# Designing a minibinder for signal peptidase I

The target is signal peptidase I from Candidatus Venteria ishoeyi.

Target sequence: MLLLYSGISEVTAEIILDGDLSCIDYADVRILGGNSLDPALKPGERLLFIGGYYQCNPAKTGDLVLYRWGDTKNVAKFVRGVGGDLFAVREIAPDQWRLELNGQALLNSLDGDYVLSEKRSRFIRMFARKIKKDEVLLLGDKTDGSHDSTRFGLVRVNKLAGRLFSLTRKVYKR

Starting binder: MSNDARMRIRFEPDGSVRVRVRSEDTRIDITARRLSKNVIVVTVRVRSNDPDFVEKIIRLALQIFLSQLRQ

Computed backbone of the complex, before any changes:
């Protein structure tokens, strides 16, 4: 009980910001809502937001990004595929469709395969091709899908509002 | 809660920036250190029981850091 209510928070975060930094025009702190990035990040975690980054920099696999969904909503997702990657959705068993990149299974932060039911796979299967240079594949960390590319397909890099970093702990890509 | 918060900002010749805040129940140390032309490492160290105050200070430090990037 006492460990849950010590009253003192201690946080150390180290963030590496690389590339062409000249297009960065906005920075803010955001609080993660929703659970689509669980287990990588929990709801309530604080994120550093760096706006304008993708105006001068390509998206890279492993980036955590804020994607402009519709007119007024933004969602946080991982970049799991970028231009030049061969994206595939392969049936590996009845009612089990695995997401693949360059002939290998796509993995979440815990090295779990993204596997969709037949029903959940139907839309994203239409996007199984070589990803264009101005496109990205965005996924949450839940391996059975979330409100991500499994629902809205490949998206354009210019719809990325900016890059996100965890302020509460290091996020390791494994 | 103490209103005796102290904020110190240090600018280094290499373009690094350090923002430190101390109060009775809060310690914040934010650095932006340039490793190369295209790489900055931002370190955030916080010990506090006041998360709303911490958030305000991080936002302020980010604005200071952003203004340094534009120079």
């Amino acid at each position: 009980m006492l460990l849950l209510y010590s009253g003192i928070s201690e946080v150390t975060a180290e963030i590496i910001l690389d590339g062409d930094l000249s297009c960065i025009d906005y920075a803010d702190v955001r609080i993660l809502g929703g659970n689509s990035l669980d287990p990588a990040l929990k709801p309530g975690e604080r994120l550093l937001f760096i706006g304008g980054y993708y105006q001068c920099n390509p998206a890279k696999t492993g980036d955590l990004v804020l994607y402009r969904w519709g007119d007024t909503k933004n969602v946080a997702k991982f970049v799991r595929g970028v231009g030049g990657d061969l994206f595939a959705v392969r049936e590996i068993a009845p009612d089990q469709w695995r997401l693949e990149l360059n002939g290998q299974a796509l993995l979440n932060s815990l090295d779990g395969d993204y596997v969709l039911s037949e029903k959940r796979s139907r839309f994203i299967r239409m996007f199984a091709r070589k990803i264009k240079k101005d496109e990205v594949l965005l996924l949450g960390d839940k391996t059975d899908g979330s409100h991500d590319s499994t629902r809205f397909g490949l998206v354009r890099v210019n719809k990325l509002a900016g890059r996100l970093f965890s302020l509460t702990r290091k996020v390791y890509k494994r | 809660m103490s209103n005796d918060a102290r904020m110190r900002i240090r600018f280094e010749p290499d373009g690094s920036v350090r923002v430190r805040v101390r109060s009775e129940d809060t310690r914040i140390d934010i650095t932006a250190r340039r490793l190369s032309k295209n790489v900055i490492v931002v370190t955030v160290r916080v010990r506090s029981n006041d998360p709303d105050f911490v958030e305000k200070i991080i936002r302020l430090a980010l604005q200071i850091f952003l203004s340094q990037l534009r120079q």

All structures and binding effects described here come from computation, not from experiment.

## The pairing strand and its neighbors

Q: The starting binder is the first parent. Its Val46 and Ser48 pair backbones with target Val11 and Ser9, while its helix residue Leu62 rests on target Ala27, Asp28 and Leu48. What does Val46Ala + Ser48Thr + Leu62Val do?

A: The calculation strongly disfavors it, and the parent stays. No reliable binding arrangement emerges, so there are no new contacts to read, and no single swap can be blamed.

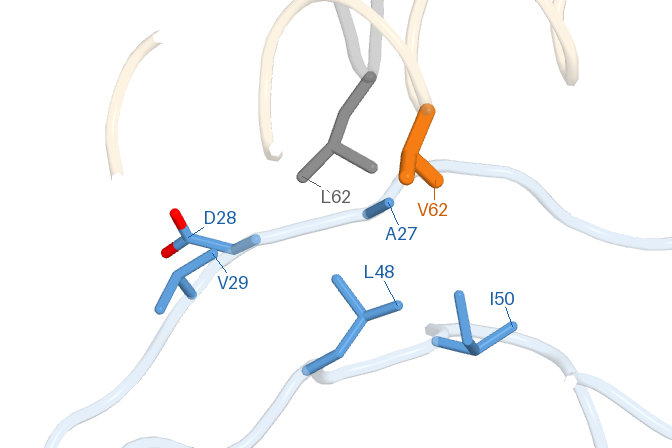
Leu62Val near target Ala27, Asp28 and Leu48, with the old side chain gray, the new one orange and target residues blue. Here and below, any dashes link polar atoms that lie close in one sampled model; the discussion ignores those that don't recur across predictions.

Q: Binder Ile40 makes a backbone hydrogen bond with target Leu17 and leans on target Leu21. How does Ile40Val fare?

A: It is predicted to be advantageous and becomes the parent. Valine keeps both contacts, which leaves the gain unexplained, though a smaller side chain that is still branched and suited to strands may fit more comfortably.

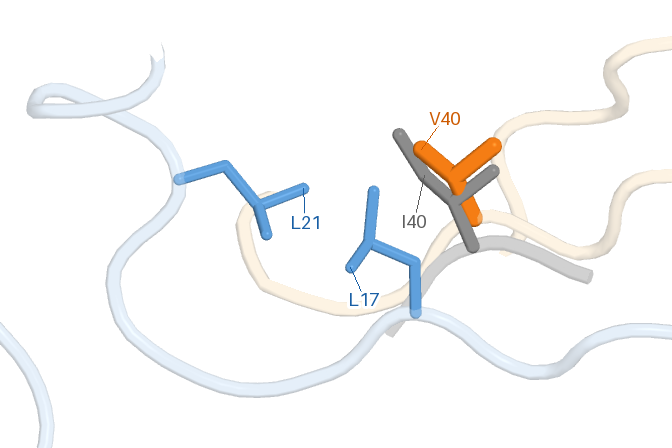
Ile40Val beside target Leu17 and Leu21.

Q: In the loop before the strand, binder Asn38 lies against target Gly19 and bonds to its backbone. What follows from Asn38Lys?

A: A predicted loss, so asparagine stays. Lysine makes the same contacts. The cause may lie in the loop itself, since asparagine adopts tight turn shapes more readily.

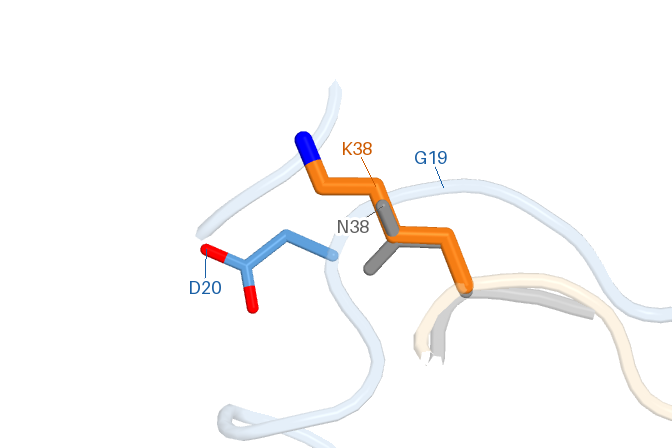
Asn38Lys beside target Gly19 and Asp20.

Q: Past the strand's other end, binder Asn49 grazes target Gly7 and Ile8. Does Asn49Gln matter?

A: It is predicted to be tolerated, without displacing the parent. Glutamine only brushes target Ile8, so neither amide seems to contribute much.

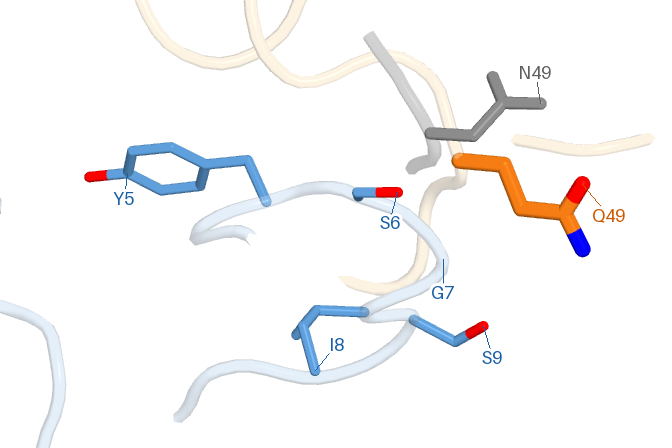
Asn49Gln near target Gly7, Ile8 and Ser9.

## The helix face and the strand beside it

Q: Binder Glu55 sits against target Val29 and forms a salt bridge with target Arg46. What happens with Glu55Gln?

A: The calculation sees little difference, and the parent is kept. Glutamine loses the bridge but still meets Val29, while the backbone of binder Pro51 gains a hydrogen bond to Arg46. The charge appears dispensable.

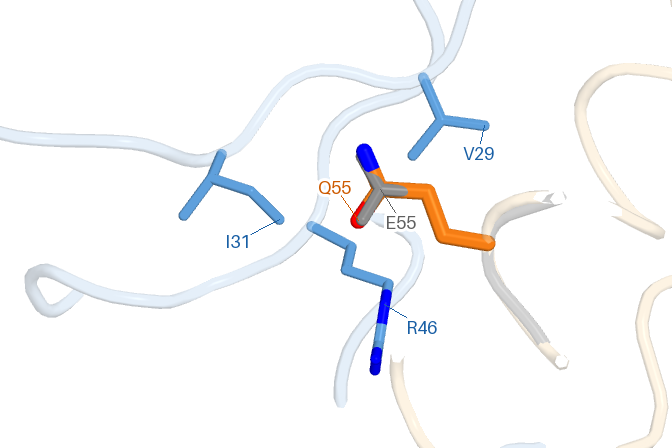
Glu55Gln with target Val29, Ile31 and Arg46.

Q: Besides Glu55, the binder's helix sets Phe65 against target Leu17, and Leu66 against target Ile24 and Tyr26. How does Glu55Ala + Phe65Leu + Leu66Ile compare?

A: This variant is predicted to be damaging and is dropped. Ala55 hardly reaches target Val29, Leu65 has no lasting target contact, and binder Arg70 loses its bond to the backbone of target Asp25. Ile66 keeps the old partners and adds target Ala27. Thinner packing at 55 and 65 is a plausible cause, but the swaps cannot be separated.

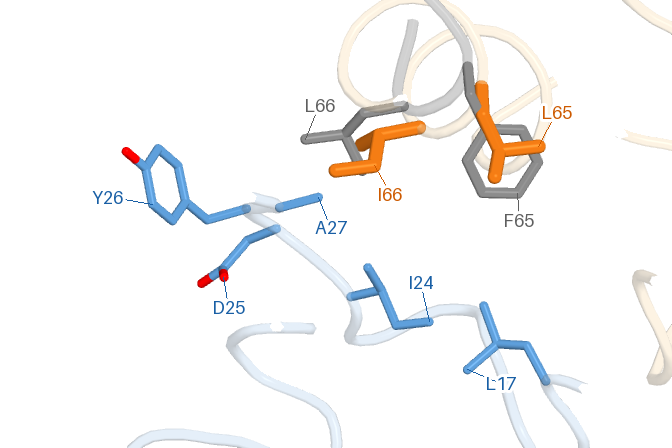
Leu66Ile and Phe65Leu with target Leu17, Ile24, Tyr26 and Ala27.

Q: In the parent, Arg45 rests on target Thr12, and Ser48 lightly touches target Gly7, Ile8 and Ser9. Binder Arg59 forms a salt bridge with target Asp28, and both contacts target Val29 and bonds to its backbone. What about Arg45His + Ser48Thr + Arg59Glu?

A: The result is a large predicted loss, and the parent stands. His45 bonds to target Glu10, and Thr48 pairs with the backbone of Ser9. Glu59 keeps the Val29 contacts but puts a negative charge against Asp28, which binder Leu62 no longer touches. Repulsion may contribute. Ser48Thr, shared with the first variant, is also a suspect, though neither explanation is isolated.

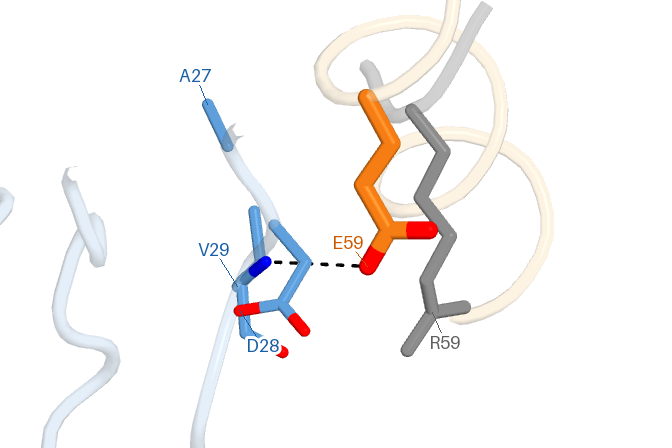
Arg59Glu beside target Ala27, Asp28 and Val29.

Q: Binder Val46 pairs its backbone with target Val11. What does Val46Ala do alone?

A: The calculation favors it, making this the new parent. The backbone bond persists, so the contacts offer no explanation, though less bulk might let the chains settle together. The swap was also in the first variant, which shows how a combination can hide a useful change.

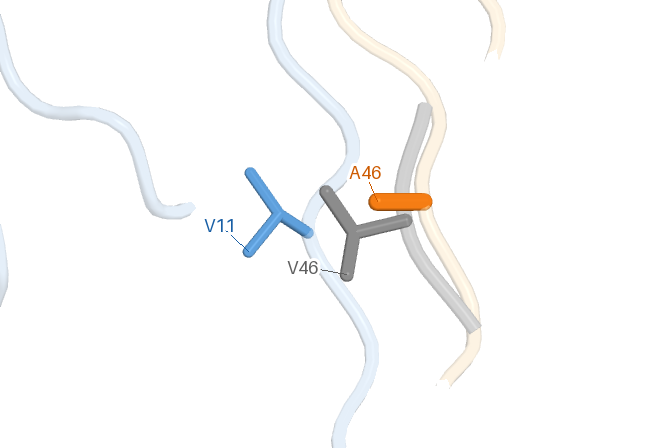
Val46Ala opposite target Val11.

## The ends and middle of the helix

Q: Near the binder's C-terminus, Arg70 only skims target Ile24 and Asp25 in this parent. What is the effect of Arg70Gln?

A: The prediction is essentially unchanged, and arginine is retained. Glutamine skims the same residues, while binder Gln63 gains a bond to the backbone of target Ala27. Positive charge seems unnecessary at 70.

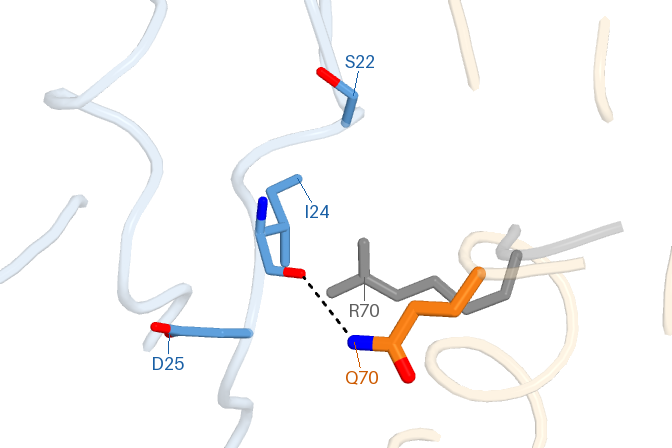
Arg70Gln near target Ser22, Ile24 and Asp25.

Q: From the same glancing contact with target Ile24 and Asp25, does Arg70Lys behave differently?

A: It too is predicted to be tolerated and is not carried forward. Lysine bonds to the backbone of Ile24, but such a bond at a helix end may be worth little more than the bonds to water it replaces.

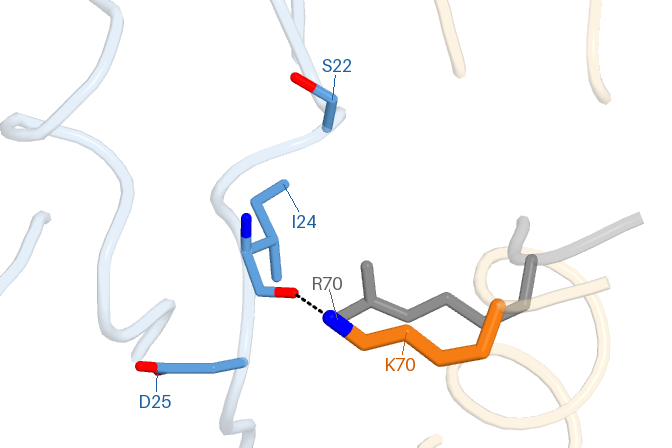
Arg70Lys near target Ser22, Ile24 and Asp25.

Q: Binder Pro51 just reaches target Ser9, Leu62 lies on target Ala27, Asp28 and Leu48, and Gln63 has no consistent partner. What comes of Pro51Asp + Leu62Val + Gln63Asn?

A: A predicted gain, and all three swaps enter the parent. Asp51 bonds to Ser9 and forms a salt bridge with target Arg169. Val62 keeps Ala27 and Leu48, while Asn63 touches Ala27 and bonds to its backbone. The new polar contacts may outweigh the backbone bonds lost from binder Ser48 to target Ser9 and binder Arg59 to target Val29, but the credit belongs to the set.

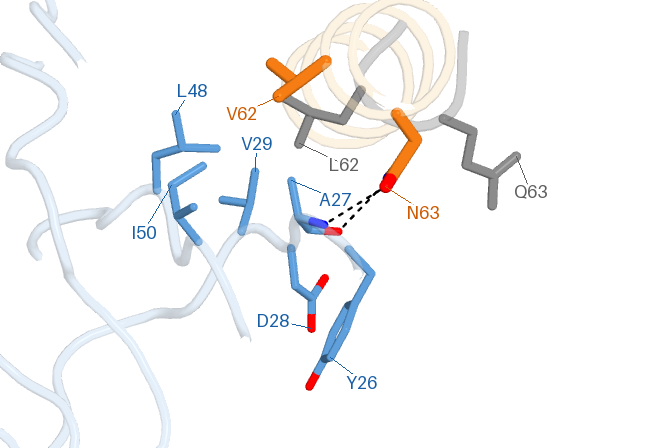
Leu62Val and Gln63Asn with target Tyr26, Ala27, Asp28 and Leu48.

Q: Binder Asp51 now engages target Ser9 and Arg169. How does Asp51His compare?

A: It is disfavored by the calculation, so aspartate remains. Histidine touches and bonds to Ser9 and adds a bond to the backbone of target Gly7, but the Arg169 bridge is gone. Elsewhere, binder Arg47 gains a bridge to target Glu10, and binder Leu69 leaves target Leu21. Negative charge at 51 probably matters more than the added contacts.

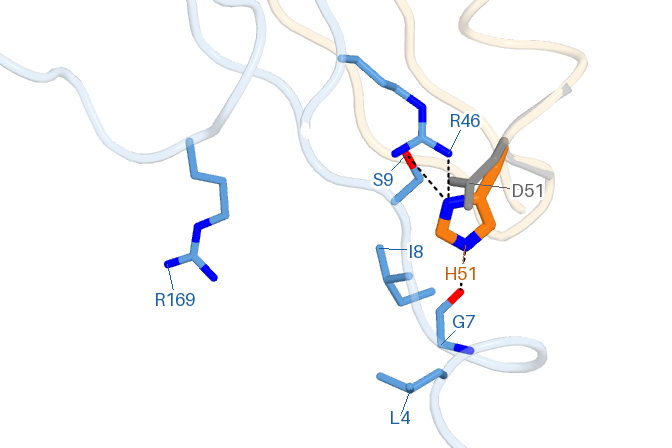
Asp51His with target Gly7, Ser9, Arg46 and Arg169.

## Side chains along the strand

Q: Binder Val39 has only faint contact with target Ile16, Leu17 and Asp18. Does Val39Ile change anything?

A: The calculation is indifferent, and the parent stays. Isoleucine's contact is just as faint, suggesting that the extra carbon finds nothing to fill.

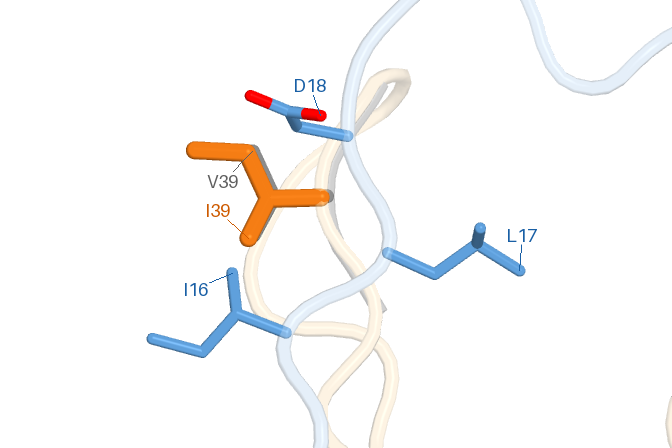
Val39Ile near target Ile16, Leu17 and Asp18.

Q: Binder Val41 rests against target Glu14. What does Val41Lys bring?

A: Neither a gain nor a loss is predicted, so valine is kept. Lysine lies along target Ile16 instead of forming a bridge with Glu14, and binder Asp51 picks up a bridge to target Arg46. A nearby opposite charge does not guarantee a pairing.

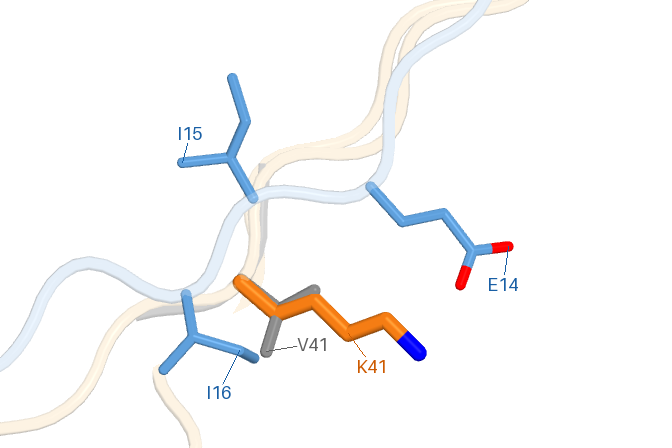
Val41Lys with target Glu14, Ile15 and Ile16.

## Charged residues on the helix

Q: Binder Glu55 still meets target Val29 and bridges to target Arg46. What happens with the shorter Glu55Asp?

A: It is predicted to be tolerated, leaving the parent in place. Aspartate preserves both interactions and also presses against Arg46. Together with Glu55Gln, this suggests some freedom in length and charge as long as Val29 is reached.

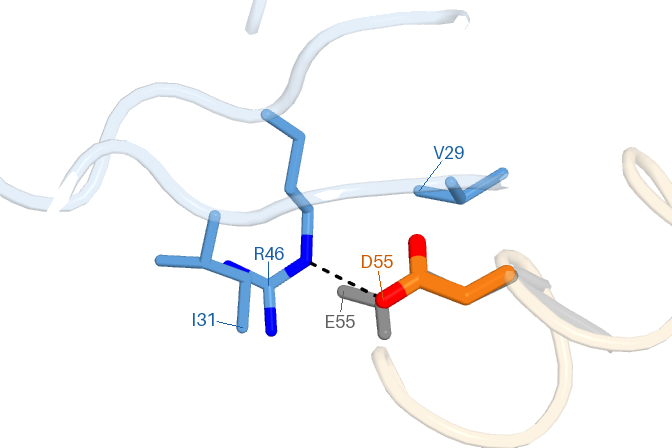
Glu55Asp with target Val29, Ile31 and Arg46.

Q: Binder Arg59 forms a salt bridge with target Asp28. How does Arg59Asp fare?

A: The predicted outcome is about level, and the parent is retained. However, the binder docks differently and Asp59 has no stable target contact. The result therefore does not show that the original arrangement accepts an acid here, and it leaves the role of Arg59Glu open.

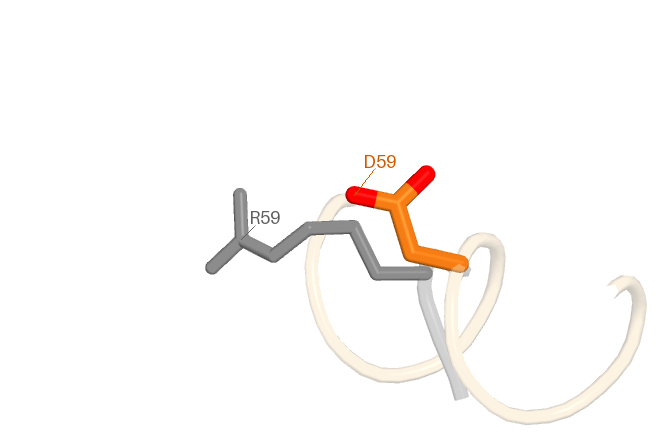
Arg59Asp with the old binder overlaid on the new pose, where no target residue is near enough to draw.

## What the target wants from a binder

The best design carries Ile40Val + Val46Ala + Pro51Asp + Leu62Val + Gln63Asn. The calculation strongly favors it over the start and models its interface with confidence.

Final binder: MSNDARMRIRFEPDGSVRVRVRSEDTRIDITARRLSKNVVVVTVRARSNDDDFVEKIIRLAVNIFLSQLRQ

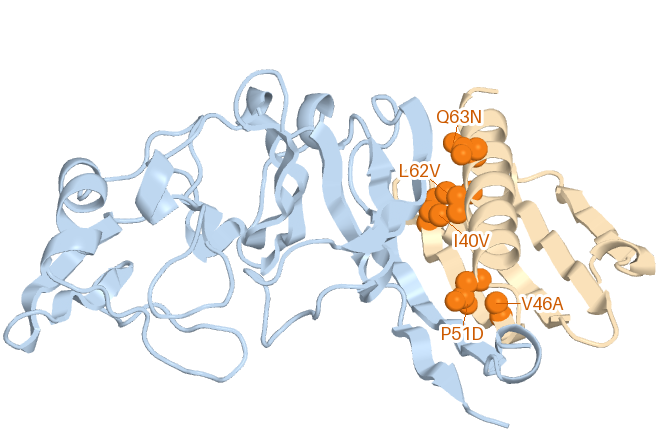
The final complex, with the target pale blue, the binder pale orange and side chains that differ from the start as orange spheres.

The predictions favor a binder that pairs its backbone, through positions 38, 40, 42, 44, 46 and 48, with the target stretch from Gly19 back to Ser9. Along it they prefer asparagine at 38 and compact side chains at 40 and 46, namely valine and alanine.

Beside this strand, the favored helix lays nonpolar residues at 58, 62, 66 and 69 over target Val29, Leu48, Ala27, Tyr26, Ile24 and Leu21. Its polar anchors are an acid at 51, facing target Ser9 and Arg169, and asparagine at 63, adopted as part of a set, at the backbone of target Ala27. Binder positions 39, 41, 49 and 70 accept the alternatives tried, and 55 accepts glutamine or aspartate.

The predictions argue against lysine at 38 and histidine at 51. Threonine at 48, histidine at 45 and trimming 55 and 65 to alanine and leucine call for caution, though they appear only in disfavored combinations. Arginine is the safer choice at 59, opposite target Asp28, since an acid there comes with either a large predicted loss in combination or a different pose.